Side-chain changes in a minibinder against an F5/8 type C domain

The starting design is an 85-residue minibinder that sits against the surface loops of an F5/8 type C domain-containing protein from Panheteroptera. Every structure and binding outcome here comes from computation, not experiment.

Target sequence: MDLINNISVSSVLNRDSKTFGKKNIIDGSSDTCWHSAEGTPQWVKFSFKEDVTIKGFEIQFQGGFAGKQCTFKNHTAHNEEEQFYSEDINGVQKFLLTKPMAGNIFSFHFETSTDFFGRIVIYGVKFLFDDS

Starting binder sequence: MKRIQVMLRPKEPLPEEKREKLKKLGFLKKGNWYALPVENVDSEEEALKKLREIAKEVGVKIKDPTATPLTKEQYKKLVEIAKKQ

Predicted starting complex, target first:
Amino acid sequence: MDLINNISVSSVLNRDSKTFGKKNIIDGSSDTCWHSAEGTPQWVKFSFKEDVTIKGFEIQFQGGFAGKQCTFKNHTAHNEEEQFYSEDINGVQKFLLTKPMAGNIFSFHFETSTDFFGRIVIYGVKFLFDDS
Amino acid sequence: MKRIQVMLRPKEPLPEEKREKLKKLGFLKKGNWYALPVENVDSEEEALKKLREIAKEVGVKIKDPTATPLTKEQYKKLVEIAKKQ
């Protein structure tokens, strides 16, 4: 069952949502990606069908287009946020939050990018839920 | 006709000689990646083939090369940056 209700993004390269759009972030394919337009900050927002508790996440950037200074925000109730710093590599990177976040609307904010033009390219995002 | 940014990450640190060869060929270093803007290719696969040929010729072992589309304006800016380095 897909827990995610909606995904929105700050921008898409050349406004080409079919090729580079937000749906590619969770489609389970490393062959498809979200490409942002130029400039930071860039963001991705997820809404869930019901409240979840997130203990962490995995992100796969395209090397050369990674977020460097990043923030994960909880928009439900308390405006919780946590900064994280990713490496400029092609591999999947796993991040654990210092404290699980409960809610149904969350966002990633990429304040800086490793790209010359401030672009972000993401192959996939996977949330780690705290079900215990 | 397409404009593509190809990226390589050397498997091991490059000696100065090889870094200078890449620079002369128009590569831009950003962090651990070397970027090359290419044009007049039909696909990302063709652009990556050119990148691999250059890497072989210079003697650079590469890991996980990538290709990303460029607008005409982005291509021009990268070429200008490469000329100034």
């Amino acid at each position: 069952m897909d827990l995610i209700n909606n995904i929105s993004v700050s921008s898409v390269l050349n406004r080409d949502s079919k090729t580079f759009g937000k749906k590619n972030i969770i489609d389970g394919s490393s062959d498809t990606c979200w490409h942002s337009a130029e400039g930071t900050p860039q963001w991705v927002k997820f809404s869930f069908k019901e409240d979840v508790t997130i203990k962490g996440f995995e992100i796969q950037f395209q090397g050369g287009f990674a977020g460097k200074q990043c923030t994960f925000k909880n928009h439900t109730a308390h405006n919780e946020e946590e900064q994280f710093y990713s490496e400029d590599i092609n591999g999947v990177q796993k991040f654990l939050l210092t404290k699980p976040m409960a809610g149904n609307i969350f966002s990633f904010h990429f304040e800086t990018s490793t790209d010359f033009f401030g672009r972000i390219v993401i192959y996939g995002v996977k949330f780690l839920f705290d079900d215990s | 006709m397409k404009r593509i940014q190809v990226m390589l990450r050397p498997k091991e640190p490059l000696p100065e000689e090889k870094r200078e060869k890449l620079k002369k060929l128009g590569f831009l270093k950003k962090g651990n990646w070397y970027a090359l803007p290419v044009e007049n290719v039909d696909s990302e696969e063709e652009a990556l083939k050119k990148l691999r040929e250059i890497a072989k010729e210079v003697g650079v072992k590469i890991k996980d090369p990538t290709a990303t589309p460029l607008t005409k304006e982005q291509y021009k800016k990268l070429v200008e940056i490469a000329k100034k380095q």

On strand 4, binder D64, T66, T68 and P69 run across target N90, Q62, F65 and R119. Binder Q5 hydrogen-bonds to target R119, and binder W33 meets target G63 and D88. Binder L28, K30, A35 and L78 gather around target F116, while helix 3 lays Q74, K77 and L78 against target F117. Each design below mutates the binder and is compared with the baseline, the best design so far.

1. T66K is predicted to bind much more weakly than the starting design. The threonine rests against target Q62, whereas the lysine design cannot be placed reliably on the target. A long, charged side chain may be hard to accommodate at this point on strand 4.

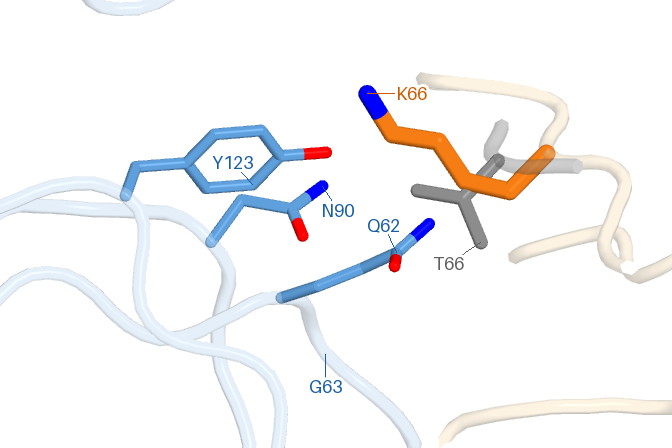
T66K near target Q62, G63 and N90, with the old side chain gray, the new one orange and target residues blue. Here and below, any dashes link polar atoms that lie close in one sampled model; the discussion ignores those that don't recur across predictions.

2. Q74L ranks about level with the baseline and is not kept. The glutamine on helix 3 hydrogen-bonds to target E38 and R119; leucine cannot, but packs against both and still touches target F117. Packing may compensate for the lost bonds, although contacts also shift elsewhere.

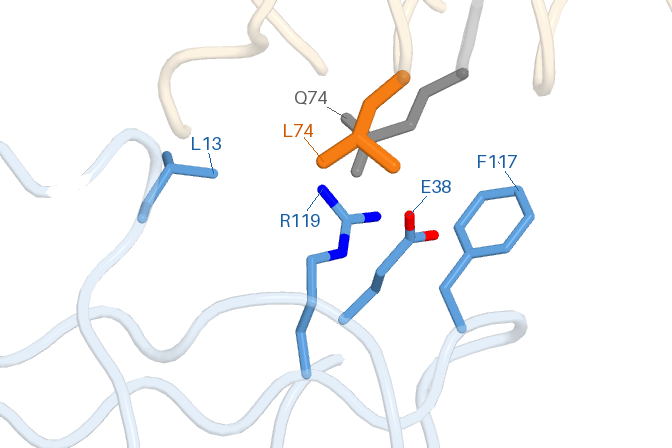
Q74L beside target E38, F117 and R119.

3. T66S leaves predicted affinity essentially unchanged, so threonine stays. Serine replaces packing against target Q62 with hydrogen bonds to that residue and the target G63 backbone. Bonds from binder D64 to target N90 and binder Q74 to target R119 disappear, perhaps offsetting the gains.

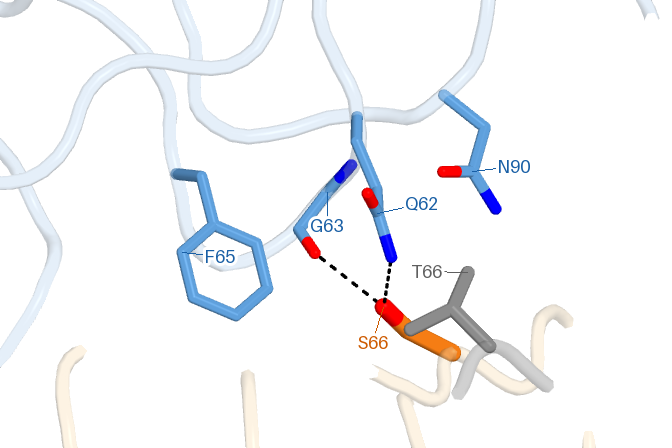
T66S among target Q62, G63, F65 and N90.

4. Together, R9A and P69E are expected to reduce affinity. On strand 1, alanine gives up the arginine's glancing contact with target D88 and I89. On strand 4, glutamate only brushes target R119, to which the proline's backbone makes a hydrogen bond. Losing that bond is a plausible cost, but the two mutations are not separated.

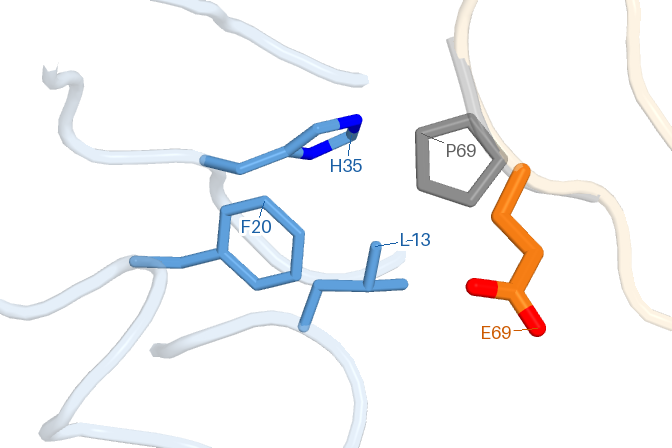
P69E with target L13, F20 and H35.

5. P69K ranks lower than the baseline. Its position on the target is uncertain, so the fate of the backbone bond to target R119 is unknown. Designs carrying either charge here fall behind, suggesting that proline's restricted backbone helps present that bond.

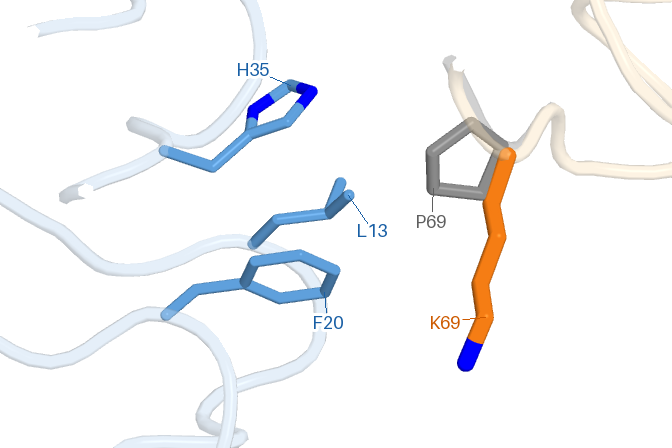
P69K with target L13, F20 and H35.

6. The design combining R9F and A67L ranks far lower. In the baseline, binder R9 grazes target D88 and I89, and binder A67 grazes target Q62. With two bulky hydrophobic replacements, no dependable arrangement emerges, leaving no contacts to show which is responsible.

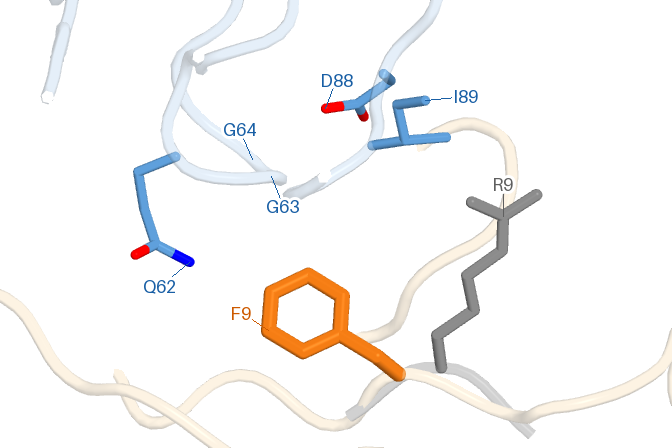
R9F near target Q62, D88 and I89.

7. T68A is predicted to bind more tightly and becomes the baseline. Alanine keeps the packing against target F65 but gives up the threonine's hydrogen bond to target Q62. Binder T66 now bonds to that glutamine, and binder M7 reaches target G64 and F65, although binder D64 loses its backbone bond to target N90. The smaller side chain probably lets its neighbors settle closer to the loop.

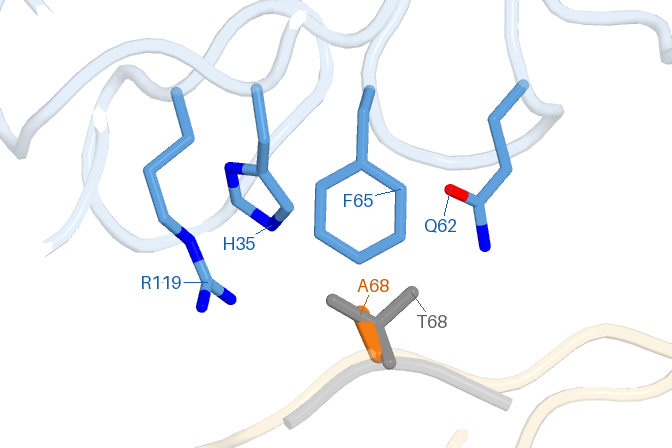
T68A among target H35, Q62, F65 and R119.

8. L70R is expected to reduce affinity sharply. The leucine lies in a binder loop, just within reach of target F117 and R119, and the arginine design has no reliably modelled placement. Added bulk or repulsion from target R119 could be the cause.

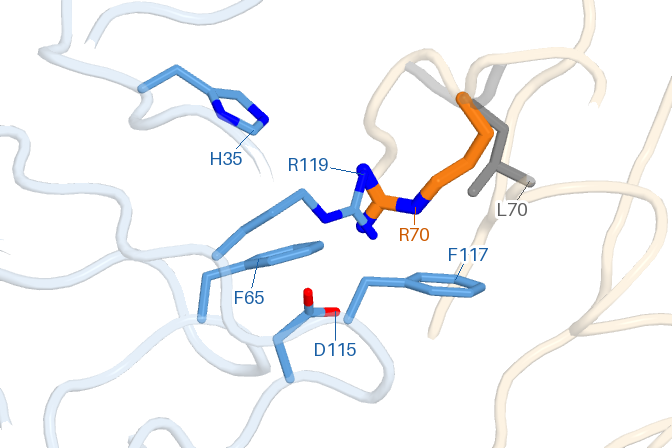
L70R laid onto the earlier design's pose, near target D115, F117 and R119.

9. With K30R, the design ranks lower. The lysine on strand 2 lies along target T114, D115 and F116, while arginine retains only the last of these. The backbone bond from binder A67 to target Q62 is also lost. Since the charge is unchanged, the broad guanidinium group may simply fit this loop less well.

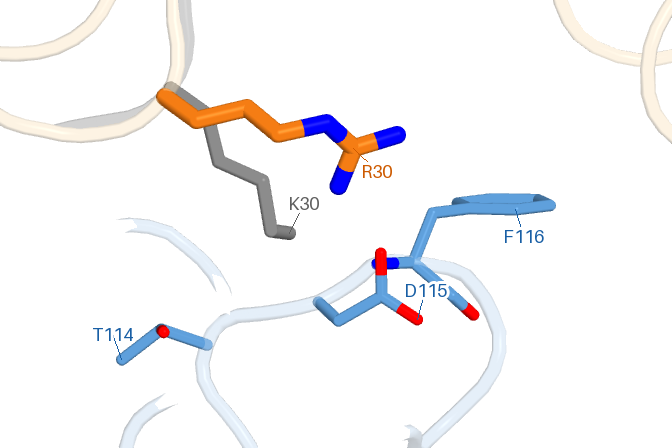
K30R beside target T114, D115 and F116.

10. Pairing A67R with P69L gives a design predicted to bind far more weakly. Both strand 4 positions keep their backbone hydrogen bonds, to target Q62 and R119 respectively, and binder W33 gains contact with target G64. The contacts do not explain the drop, and neither mutation can be blamed alone.

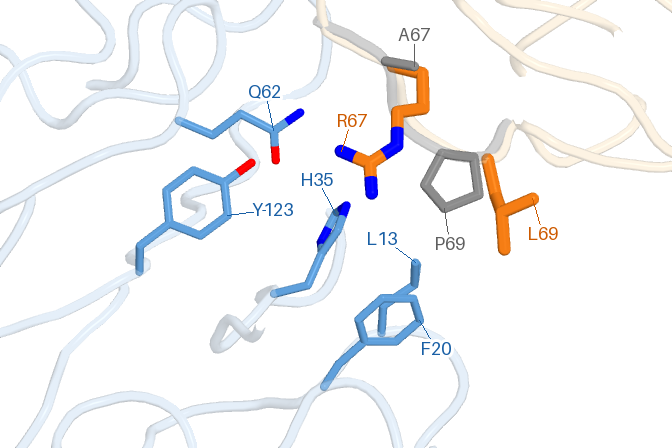
P69L and A67R with target L13, F20, H35, Q62 and Y123.

11. D64A ranks lower. In this baseline the aspartate on strand 4 makes only marginal contact with target N90, as does the alanine. The carboxylate may offer a useful polar attraction, but the contacts show no clear cause.

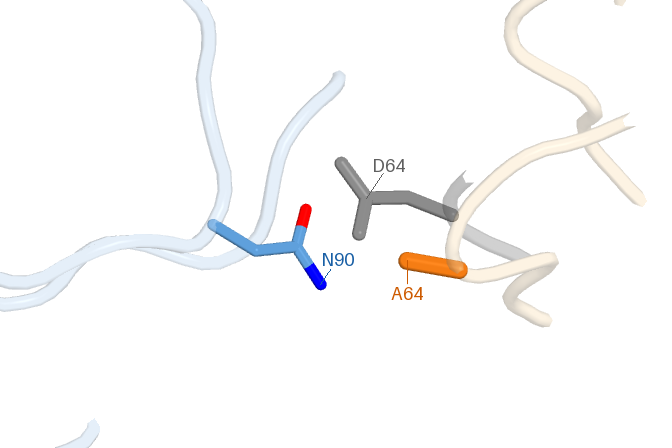
D64A beside target N90.

12. T66N and I81M together are expected to enhance affinity, and both enter the baseline. Asparagine trades the threonine's hydrogen bond to target Q62 for packing, and bonds to target N90 and the target G63 backbone. Binder D64 also gains a bond to target N90. On helix 3, methionine reaches target F116, whereas isoleucine has no lasting target contact. The polar network, the added packing or both may account for the gain.

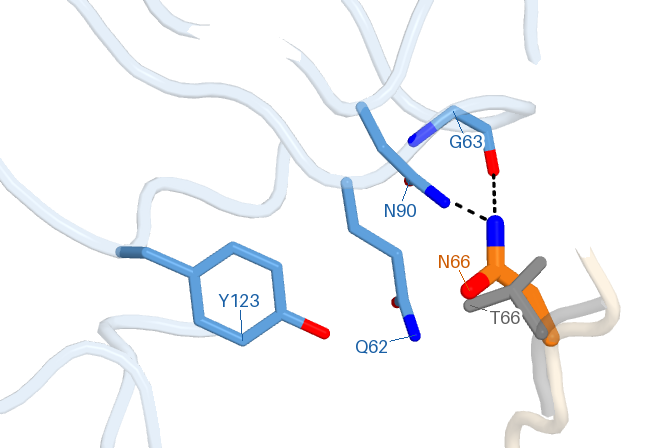
T66N among target Q62, G63 and N90.

13. N66L ranks far lower than the new baseline. Leucine packs against target Q62 and F65 but cannot make the asparagine's hydrogen bonds to target G63 and N90. Because the two side chains are similar in size, the result suggests that polarity matters here.

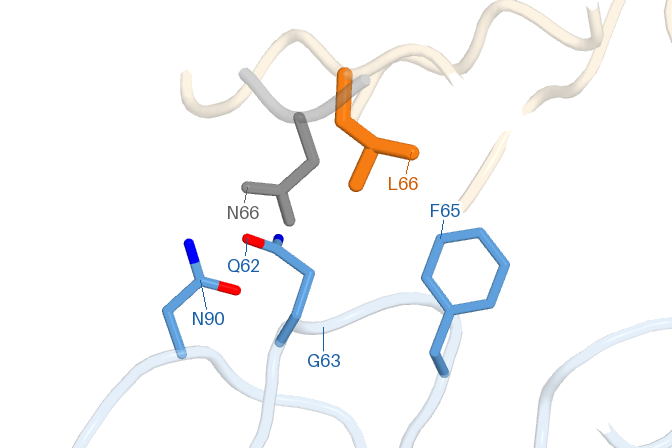
N66L among target Q62, G63, F65 and N90.

14. The L70F design is predicted to bind more weakly. Like leucine, phenylalanine only skims target F117 and R119. Elsewhere, binder D64 loses its bond to target N90, while binder K30, P69 and Q74 gain contacts. The larger ring may shift the interface without finding useful packing of its own.

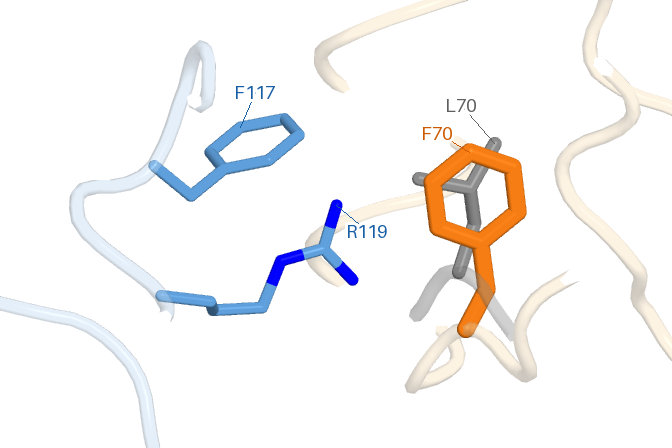
L70F beside target F117 and R119.

15. A large reduction in affinity is expected from L70W with K77V. The mutations enlarge the loop residue and shorten the helix 3 lysine that lies against target F117. The resulting complex is too uncertain to interpret. Trouble from tryptophan would fit the other large replacements at binder position 70, but valine may also contribute.

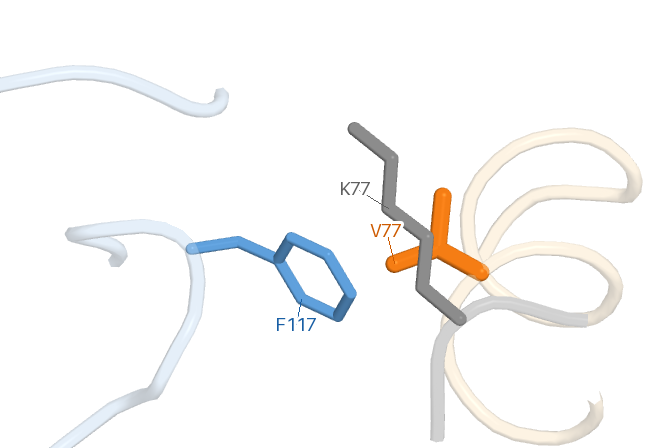
K77V beside target F117.

16. A68H ranks lower. Histidine keeps the alanine's contact with target F65, packs against target R119 and adds hydrogen bonds to target H35 and R119. Alanine thus outranks both histidine and threonine despite their extra bonds, which suggests that a small side chain is worth more here than hydrogen bonding.

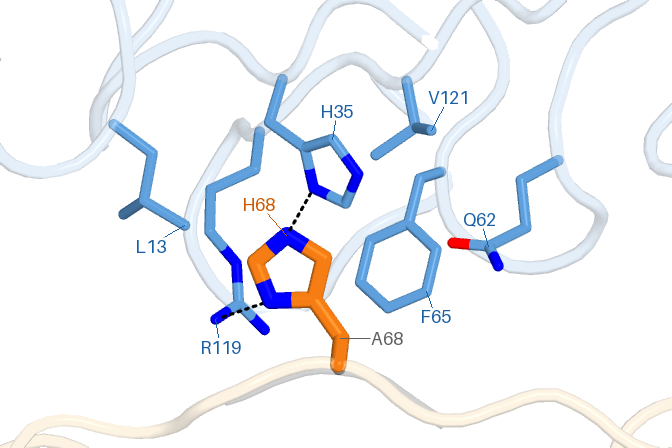
A68H among target H35, F65 and R119.

17. M7L is predicted to bind more tightly and is carried forward. The methionine on strand 1 touches target G64 and F65, while leucine keeps only the latter. Packing of binder R9 on target I89 and binder A35 on target F116 also disappears. These losses do not explain the gain, though the less flexible leucine may suit the aromatic ring better.

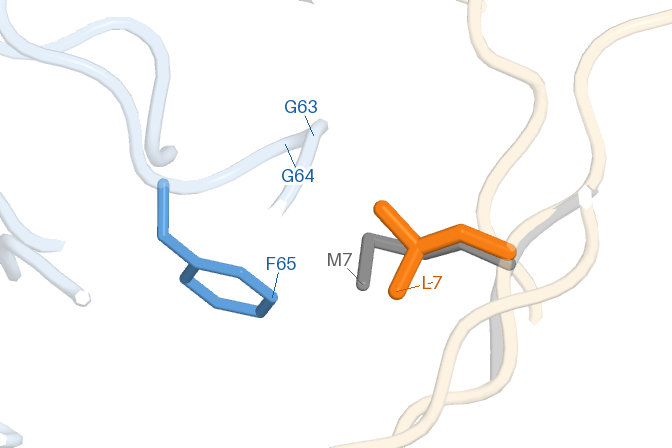
M7L beside target G63, G64 and F65.

The best design carries M7L, T66N, T68A and I81M. It ranks far higher than the starting design, and its interface is modelled with confidence.

Final binder sequence: MKRIQVLLRPKEPLPEEKREKLKKLGFLKKGNWYALPVENVDSEEEALKKLREIAKEVGVKIKDPNAAPLTKEQYKKLVEMAKKQ

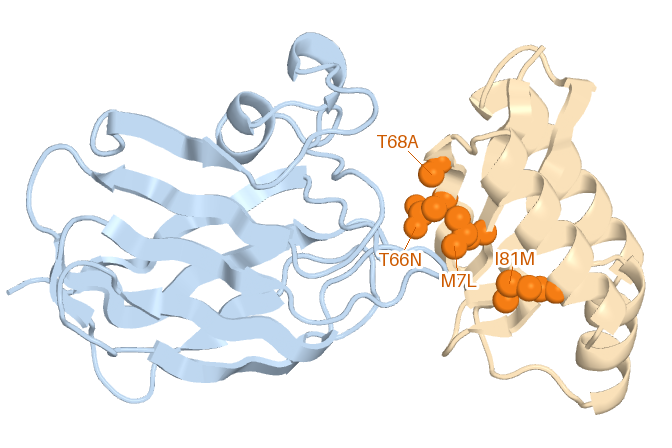
The final complex, with the target pale blue, the binder pale orange and side chains that differ from the start as orange spheres.

The predictions favor a binder whose strand 4 fits closely against the target loops. Binder position 66 suits a compact hydrogen-bonding residue, with asparagine bridging target G63 and N90 in the best design, alongside binder D64. Target F65 is best met by alanine at binder position 68 and leucine at 7. Binder A67 and P69, which bond through their backbones to target Q62 and R119, are best retained.

Target F116 and F117 form a second patch, covered by the hydrophobic binder residues L28, L78 and M81 and the long side chains of binder K30, Q74 and K77. Lysine is favored over arginine at binder position 30, while 74 tolerates leucine. Binder Q5 and W33 keep their hydrogen bonds in the best design, though their importance is untested.

The predictions disfavor lysine or leucine at binder position 66, larger residues at 68 or 70, alanine at 64 and replacement of the proline at 69. They favor a new hydrogen bond only where the side chain that makes it also appears to fit.